# Mutations at the interface of a minibinder with a DUF6966 protein

The target was a DUF6966 domain-containing protein from the Mycobacterium avium complex.

Target sequence: MKDDAQMCTAESGNGNANTDNDLEVPADLLGVLDELIDKLPTFDTGTGCQRWVTWLARSRQRIARGDPHGIDELLSAYGGMGSFNDLELNDDLDRLRSRARQIARRTKRELDARDHE

Starting binder sequence: NPLSPEEEEDISIGGYRIFYELVDRIAEANGLDPDDPETEKKVDEAYKIFDPILKEYLKILSELQ

Backbone model:
């Protein structure tokens, strides 16, 4: 029930962007993101951390709907100076951050292979 | 292929980073609510324009030898 209902309600524009059919929603990634979004605010209440919590939550929402550009959004948090990677985190959060990136990079490679050619 | 896989990844990440940061700045400047479905729809439309341009740019760079 939950899988079918989410697919029916998740499409943003009928038929054309059925990205939830093209992106297998990576359940392990969603779980890692949920832990990050939940734990980051209690670890660091600074405005810099809140920005990334918002960024992760937006990405998570798109990914959960099967929208592949949520993967591009998530990965974009990891690049450049002042990125999510620049936050100093404890070991648990650092592991979750690295795991999320790892899964997202794999998912991106799989998506790019389908669009290749 | 002059770009290493790592260099391609860095450029791609940076490109999407610029895009999403620009989206945030424009939304803030116009008082748009990020939770508003109309805002999300416009971002999706903009991404559909931006994404193939970035991918084509990376493809061209990778094929120049």
């Amino acid at each position: 029930m939950k899988d079918d209902a989410q697919m029916c309600t998740a499409e943003s524009g009928n038929g054309n962007a059925n990205t939830d059919n093209d992106l297998e929603v990576p359940a392990d990634l969603l779980g890692v993101l949920d832990e990050l979004i939940d734990k980051l605010p209690t670890f660091d209440t600074g405005t810099g951390c809140q920005r990334w919590v918002t960024w992760l939550a937006r990405s998570r929402q798109r990914i959960a709907r099967g929208d592949p550009h949520g993967i591009d959004e998530l990965l974009s948090a990891y690049g450049g100076m002042g990125s999510f990677n620049d936050l100093e985190l404890n070991d648990d959060l650092d592991r979750l951050r690295s795991r999320a990136r790892q899964i997202a990079r794999r998912t991106k490679r799989e998506l790019d292979a389908r669009d290749h050619e | 292929n002059p770009l290493s896989p790592e260099e391609e990844e860095d450029i791609s990440i940076g490109g999407y980073r610029i895009f999403y940061e620009l989206v945030d700045r424009i939304a803030e400047a116009n008082g748009l609510d990020p939770d508003d479905p109309e805002t999300e729809k416009k971002v999706d439309e903009a991404y559909k324009i931006f994404d193939p341009i970035l991918k084509e740019y990376l493809k061209i760079l990778s094929e120049l030898q």

All structures and binding outcomes described here were computed predictions, not measurements.

## The second helix and the Asp72 region of the target

Against the starting sequence, the mutant combining Asp24 to Lys and Tyr47 to Arg was predicted to lose heavily on binding. Binder Asp24, in the first helix, had formed a salt bridge with target Arg58. Tyr47, in the second, had packed against target His69 and Asp72 and hydrogen-bonded to the latter. The mutant could not be placed reliably. A lysine facing Arg58 may have been repelled, but neither mutation was isolated.

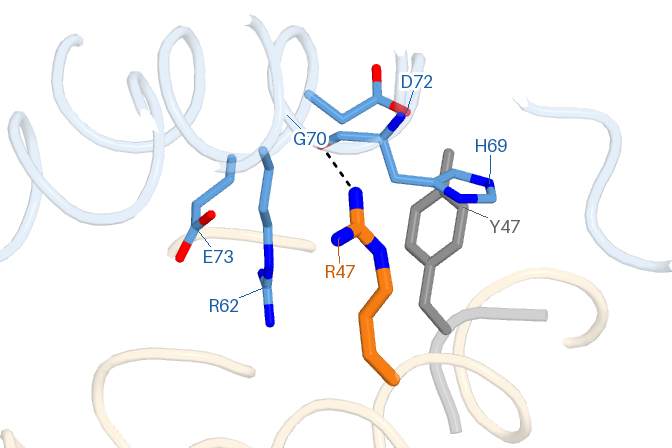
Binder Tyr47 to Arg, with the old side chain in gray, the new one in orange, and target residues including His69 and Asp72 in blue. Here and below, any dashes link polar atoms that lie close in one sampled model; the text counts only contacts that most of the models share.

Pro37 to Glu, in the second helix, was expected to weaken the complex greatly. The proline had made no consistent contact with the target, and the mutant's docking was uncertain, so the contacts offered no explanation.

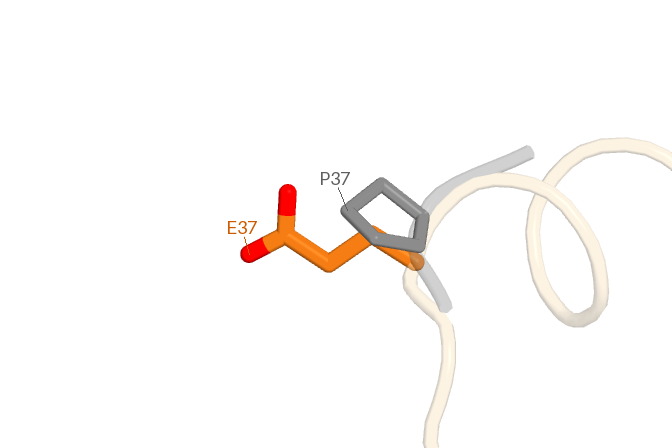
Binder Pro37 to Glu, overlaid on the parent pose, with no target residue near enough to draw.

With Tyr47 to Lys in place, predicted binding fell. The ring that had rested on target His69 and Asp72 was gone. Lysine could in principle pair with the aspartate, but no dependable arrangement emerged in this background.

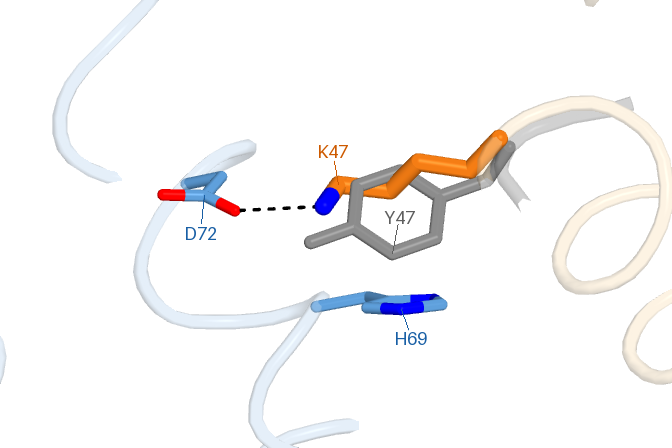
Binder Tyr47 to Lys beside target His69 and Asp72.

The mutant carrying Tyr20 to Phe, Glu21 to Ala and Tyr47 to His had a far lower predicted affinity than the parent sequence. In the first helix, Tyr20 had packed on target Trp55 and Glu73 and hydrogen-bonded to His69, while Glu21 had paired with target Arg51 and touched Trp55. The mutations removed these polar groups and the Tyr47 hydroxyl together. No reliable complex resulted, and the loss could not be assigned to any one of them.

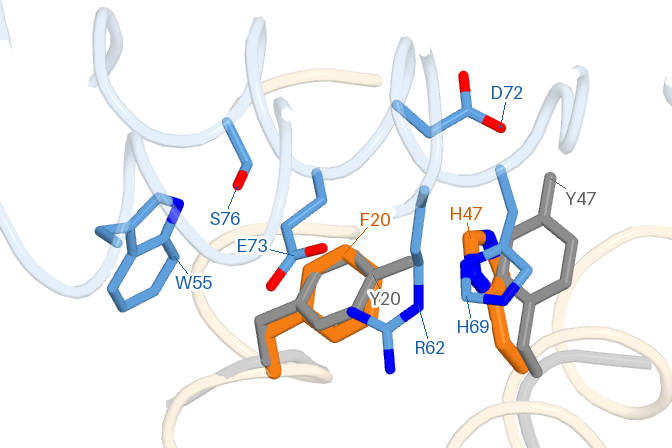
Binder Tyr20 to Phe and Tyr47 to His, overlaid on the parent pose near target Trp55, His69, Asp72 and Glu73.

Owing to Glu38 to Asp, the modelled complex weakened. This second-helix residue had no lasting target contact, and the mutant's position was unresolved. Aspartate suits helices less well than glutamate, which may have mattered.

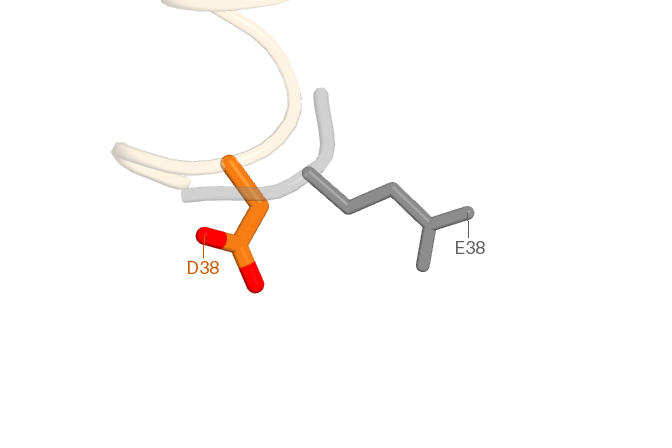
Binder Glu38 to Asp, overlaid on the parent pose, with no target residue in drawing range.

## The central contacts of both helices

Against the parent sequence, Ile13 to Ala with Glu40 to Gln was predicted to win on binding by a wide margin. Ile13, in the first helix, had packed on target Ser76 and Gly79, whereas alanine only grazed that surface. In the second helix, position 40 exchanged a salt bridge with target Arg65 for a hydrogen bond to Arg62. Binder Glu9 gained a salt bridge to target Arg109, and binder Asp10 paired with target Arg101 and Arg105. The smaller side chain may have let the first helix settle nearer these arginines, although neither mutation was tested alone. This mutant became the parent sequence.

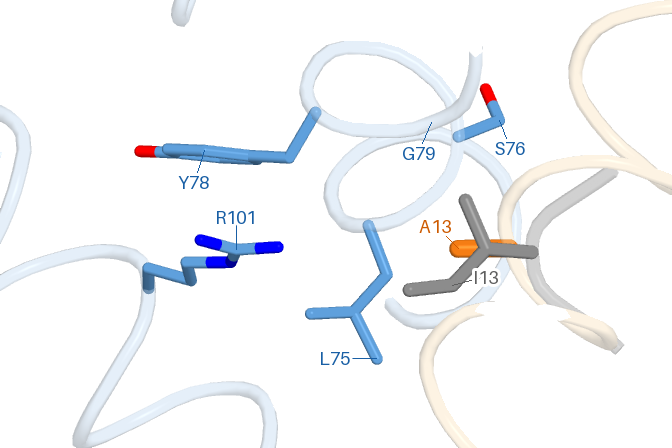
Binder Ile13 to Ala near target Leu75, Ser76 and Gly79.

Tyr20 to Phe, on its own, was expected to weaken the complex. The ring still lay against target Trp55 and Glu73, but lost its contact with Ser76 and its hydrogen bond to His69. Binder Arg17 also shifted, from target Trp55 toward Trp52. The missing hydroxyl may have contributed in this background.

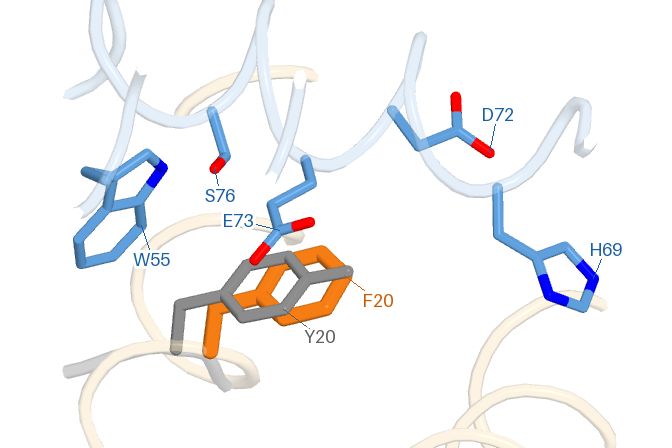
Binder Tyr20 to Phe among target Trp55, His69, Glu73 and Ser76.

With Tyr47 to Lys introduced into the new parent sequence, predicted binding rose. Lysine replaced the tyrosine's hydrogen bond to target Asp72 with a salt bridge, a plausible fit for an acidic site. Binder Asp10 traded its arginine partners for a hydrogen bond to the target Gly80 backbone, and binder Glu9 lost target Arg109. Since the same mutation had scored a loss earlier, its benefit apparently depended on Ala13, Gln40 or both. Lys47 was carried forward.

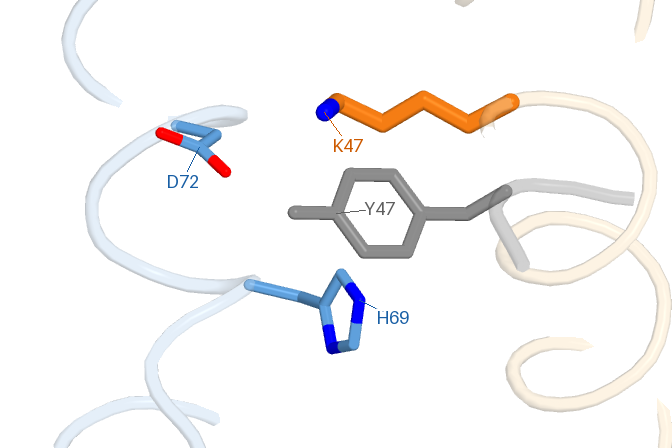
Binder Tyr47 to Lys next to target His69 and Asp72.

Retested alongside Lys47, Tyr20 to Phe gave a lower predicted affinity than the parent sequence. Both rings packed on target Trp55, Glu73 and Ser76, and the tyrosine no longer bonded to His69, so that bond could not explain this loss. Binder Pro37 lost its contact with target Arg65, but the cause remained unclear.

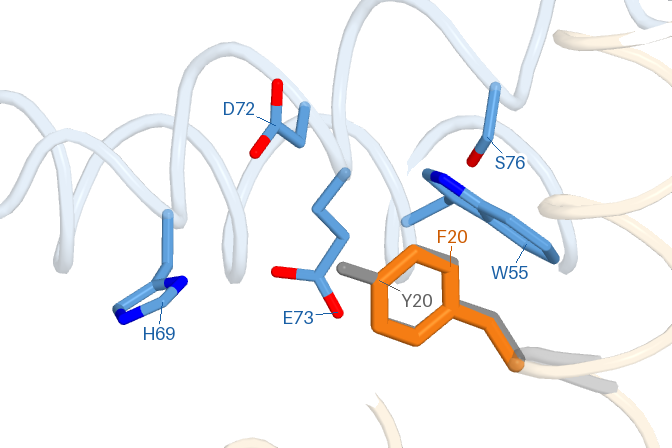
Binder Tyr20 to Phe facing target Trp55, Glu73 and Ser76.

Owing to Pro37 to Glu, the modelled complex weakened again. The proline now rested against target Arg65, and glutamate did likewise without forming a salt bridge. Proline often suits the start of a helix, so both losses at this position may have reflected the binder's own shape.

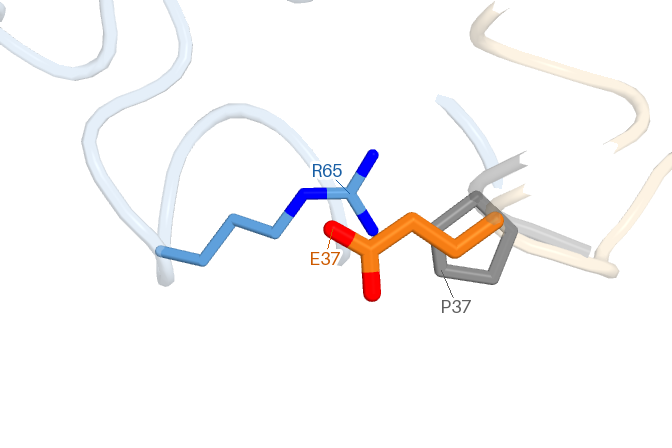
Binder Pro37 to Glu beside target Arg65.

## The first helix, its adjoining loop and the target's arginines

Against the parent sequence, Glu9 to Leu was predicted to lose badly on binding. The glutamate had formed a salt bridge with target Arg105, whereas leucine merely packed against Arg105 and Arg109. Binder Asp10 regained its bridges to target Arg101 and Arg105, but binder Arg17 left target Trp52 and Trp55. This basic patch appeared to need a negative charge at position 9.

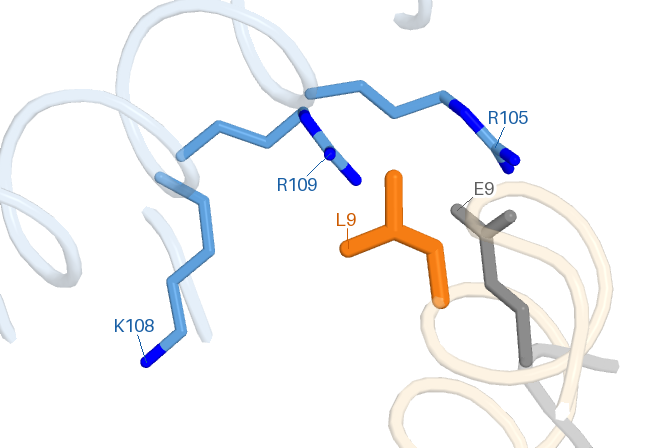
Binder Glu9 to Leu near target Arg105, Lys108 and Arg109.

Together, Tyr20 to Phe, Asp35 to Ala and Lys48 to Glu were expected to leave binding about unchanged. Phe20 kept the tyrosine's packing. In the binder's loop, Asp35 had paired with target Arg58 and bonded through its backbone to Gln61, while alanine simply leaned on Arg58. Position 48, in the second helix, stayed clear of the target. The loop salt bridge thus seemed dispensable, although opposing effects may have cancelled. The parent sequence was retained.

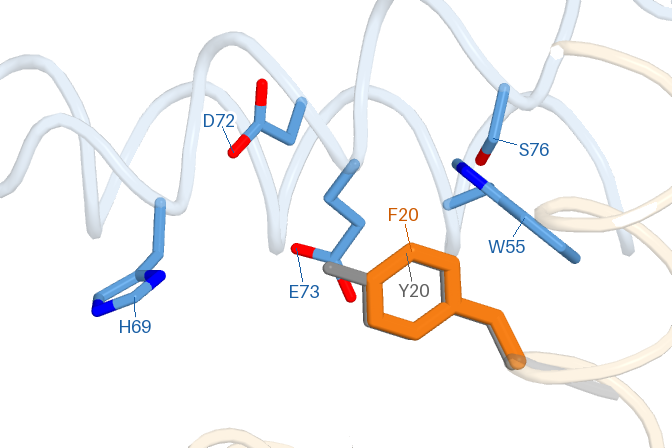
Binder Tyr20 to Phe with target Trp55, His69, Glu73 and Ser76.

With Tyr16 to Phe and Arg17 to Tyr in place, predicted binding fell sharply, and the mutant lacked a credible docked position. Tyr16 had only brushed target Ser76. Arg17, despite lying near the like-charged target Arg51, had packed against Trp52, Trp55 and neighbouring residues and hydrogen-bonded to the backbone of target Gly79 and Met81. Arginine is well suited to binding the exposed carbonyls of a loop, so its removal was the likelier cause, though it was not isolated.

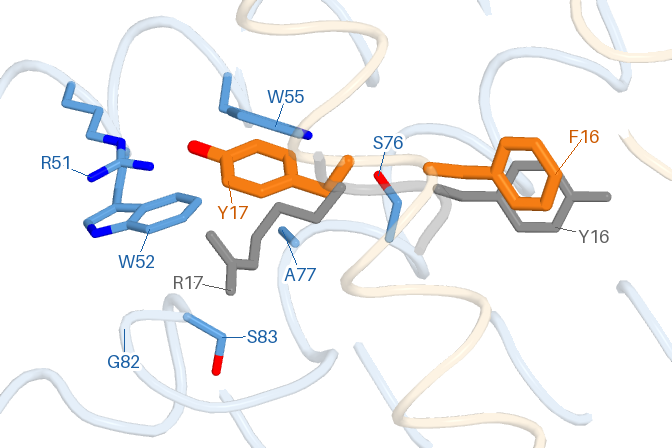
Binder Tyr16 to Phe and Arg17 to Tyr, overlaid on the parent pose near target Arg51, Trp52, Trp55 and Ser76.

The Tyr20 to Trp mutant had a far lower computed affinity than the parent sequence, and its placement was uncertain. Tyrosine had fitted against target Trp55, Glu73 and Ser76, where the larger indole may have lacked room.

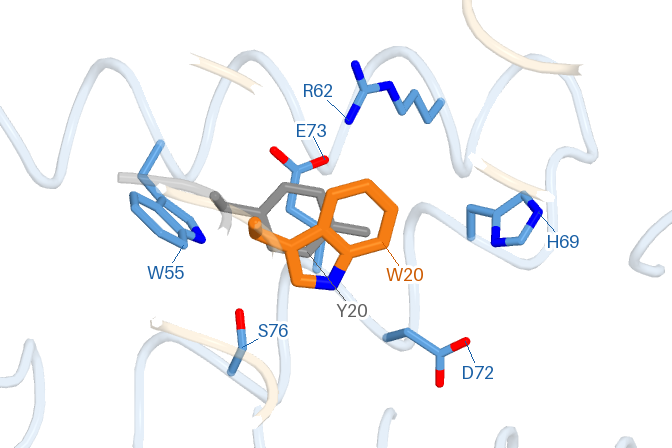
Binder Tyr20 to Trp amid target Trp55, Glu73 and Ser76.

Owing to Gly14 to Ile, Tyr20 to Phe and Asp35 to Asn together, the modelled complex strengthened. Gly14 had scarcely reached target Gly79 and Gly80, whereas isoleucine packed against them. Phe20 stayed on target Trp55 and Glu73, and Asn35 gave up the salt bridge to target Arg58. Binder Glu9 recovered its bridge to target Arg109, and binder Asp10 its bridges to Arg101 and Arg105. Because Phe20 alone had twice been unfavorable, the new packing at position 14 was a plausible but unproven source of the gain. All three mutations entered the parent sequence.

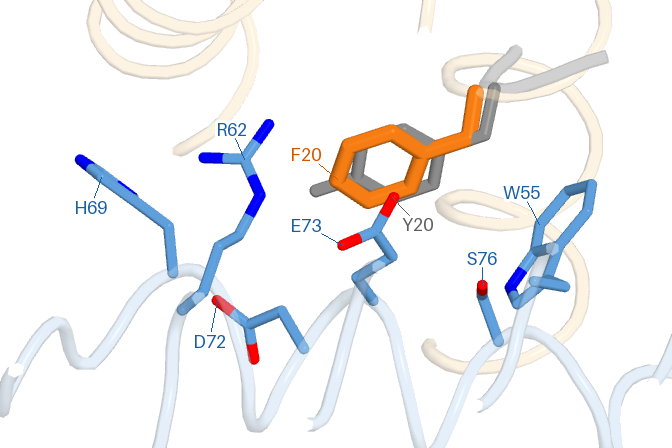
Binder Tyr20 to Phe alongside target Trp55, His69 and Glu73.

## The edges of the interface

Against the parent sequence, Lys55 to Arg was predicted roughly to tie on binding. Neither side chain at this second-helix position engaged the target consistently, and the charge was conserved. The mutation was not kept.

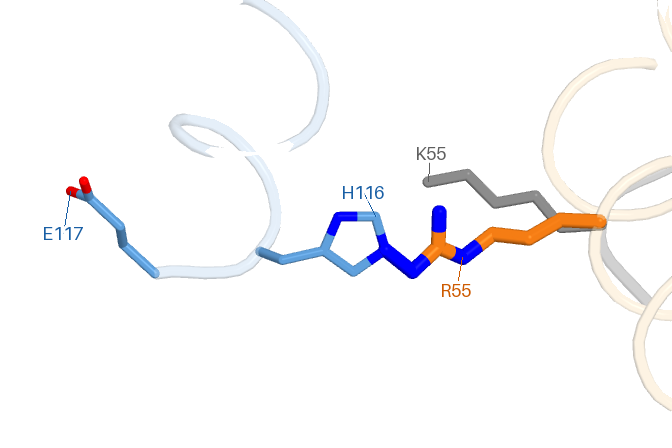
Binder Lys55 to Arg near target His116 and Glu117.

Asp10 to Glu with Ala13 to Gly was expected to weaken the complex. Asp10 had paired with target Arg101 and Arg105, but the longer glutamate held neither. Glycine, like alanine, only skimmed target Ser76 and Gly79, and may have loosened the helix. Either mutation could have been responsible, and a new hydrogen bond from binder Gln40 to target Gln61 did not compensate.

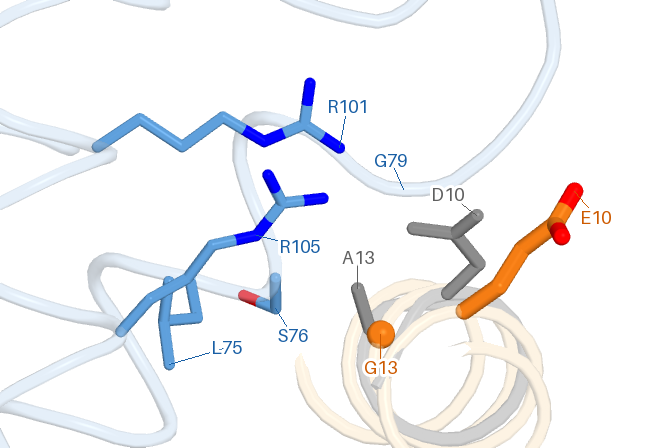
Binder Asp10 to Glu and Ala13 to Gly near target Ser76, Gly79, Arg101 and Arg105.

## What the predictions favored

The best design carried Ala13, Ile14, Phe20, Asn35, Gln40 and Lys47. It had a confidently modelled interface and was predicted to bind far better than the starting sequence.

Final binder sequence: NPLSPEEEEDISAIGYRIFFELVDRIAEANGLDPNDPETQKKVDEAKKIFDPILKEYLKILSELQ

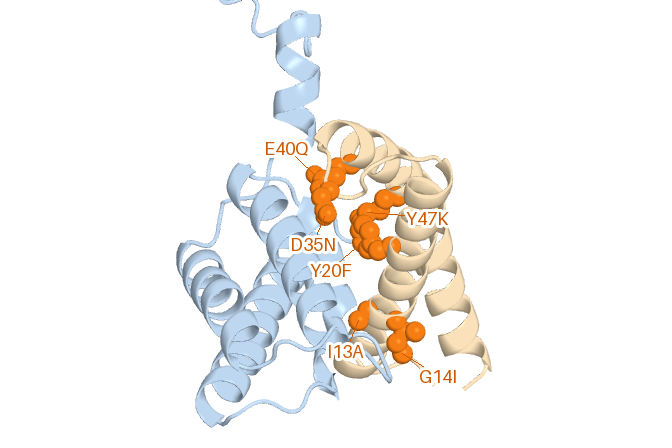
The final complex, with the target in pale blue, the binder in pale orange, and side chains that differ from the start as orange spheres.

The predictions favored acidic binder residues opposite the target's arginines: Glu9 and Asp10 at Arg101, Arg105 and Arg109, Glu21 at Arg51, Asp24 at Arg58, and Asp44 at Arg62. Of these, only Glu9 was tested alone. Along the target's glycine-rich loop, the preferred binder had a small alanine at 13, a hydrophobic isoleucine at 14 and an arginine at 17 bonding to the backbone. Binder position 20 suited a single aromatic ring against target Trp55, with tyrosine preferred in direct comparisons. Lysine at binder position 47 suited target Asp72, but only once Ala13 and Gln40 were present.

The predictions disfavored leucine at binder position 9, tryptophan at 20, glutamate at 37 and aspartate at 38, as well as combinations that replaced Asp10, Arg17, Glu21 or Asp24.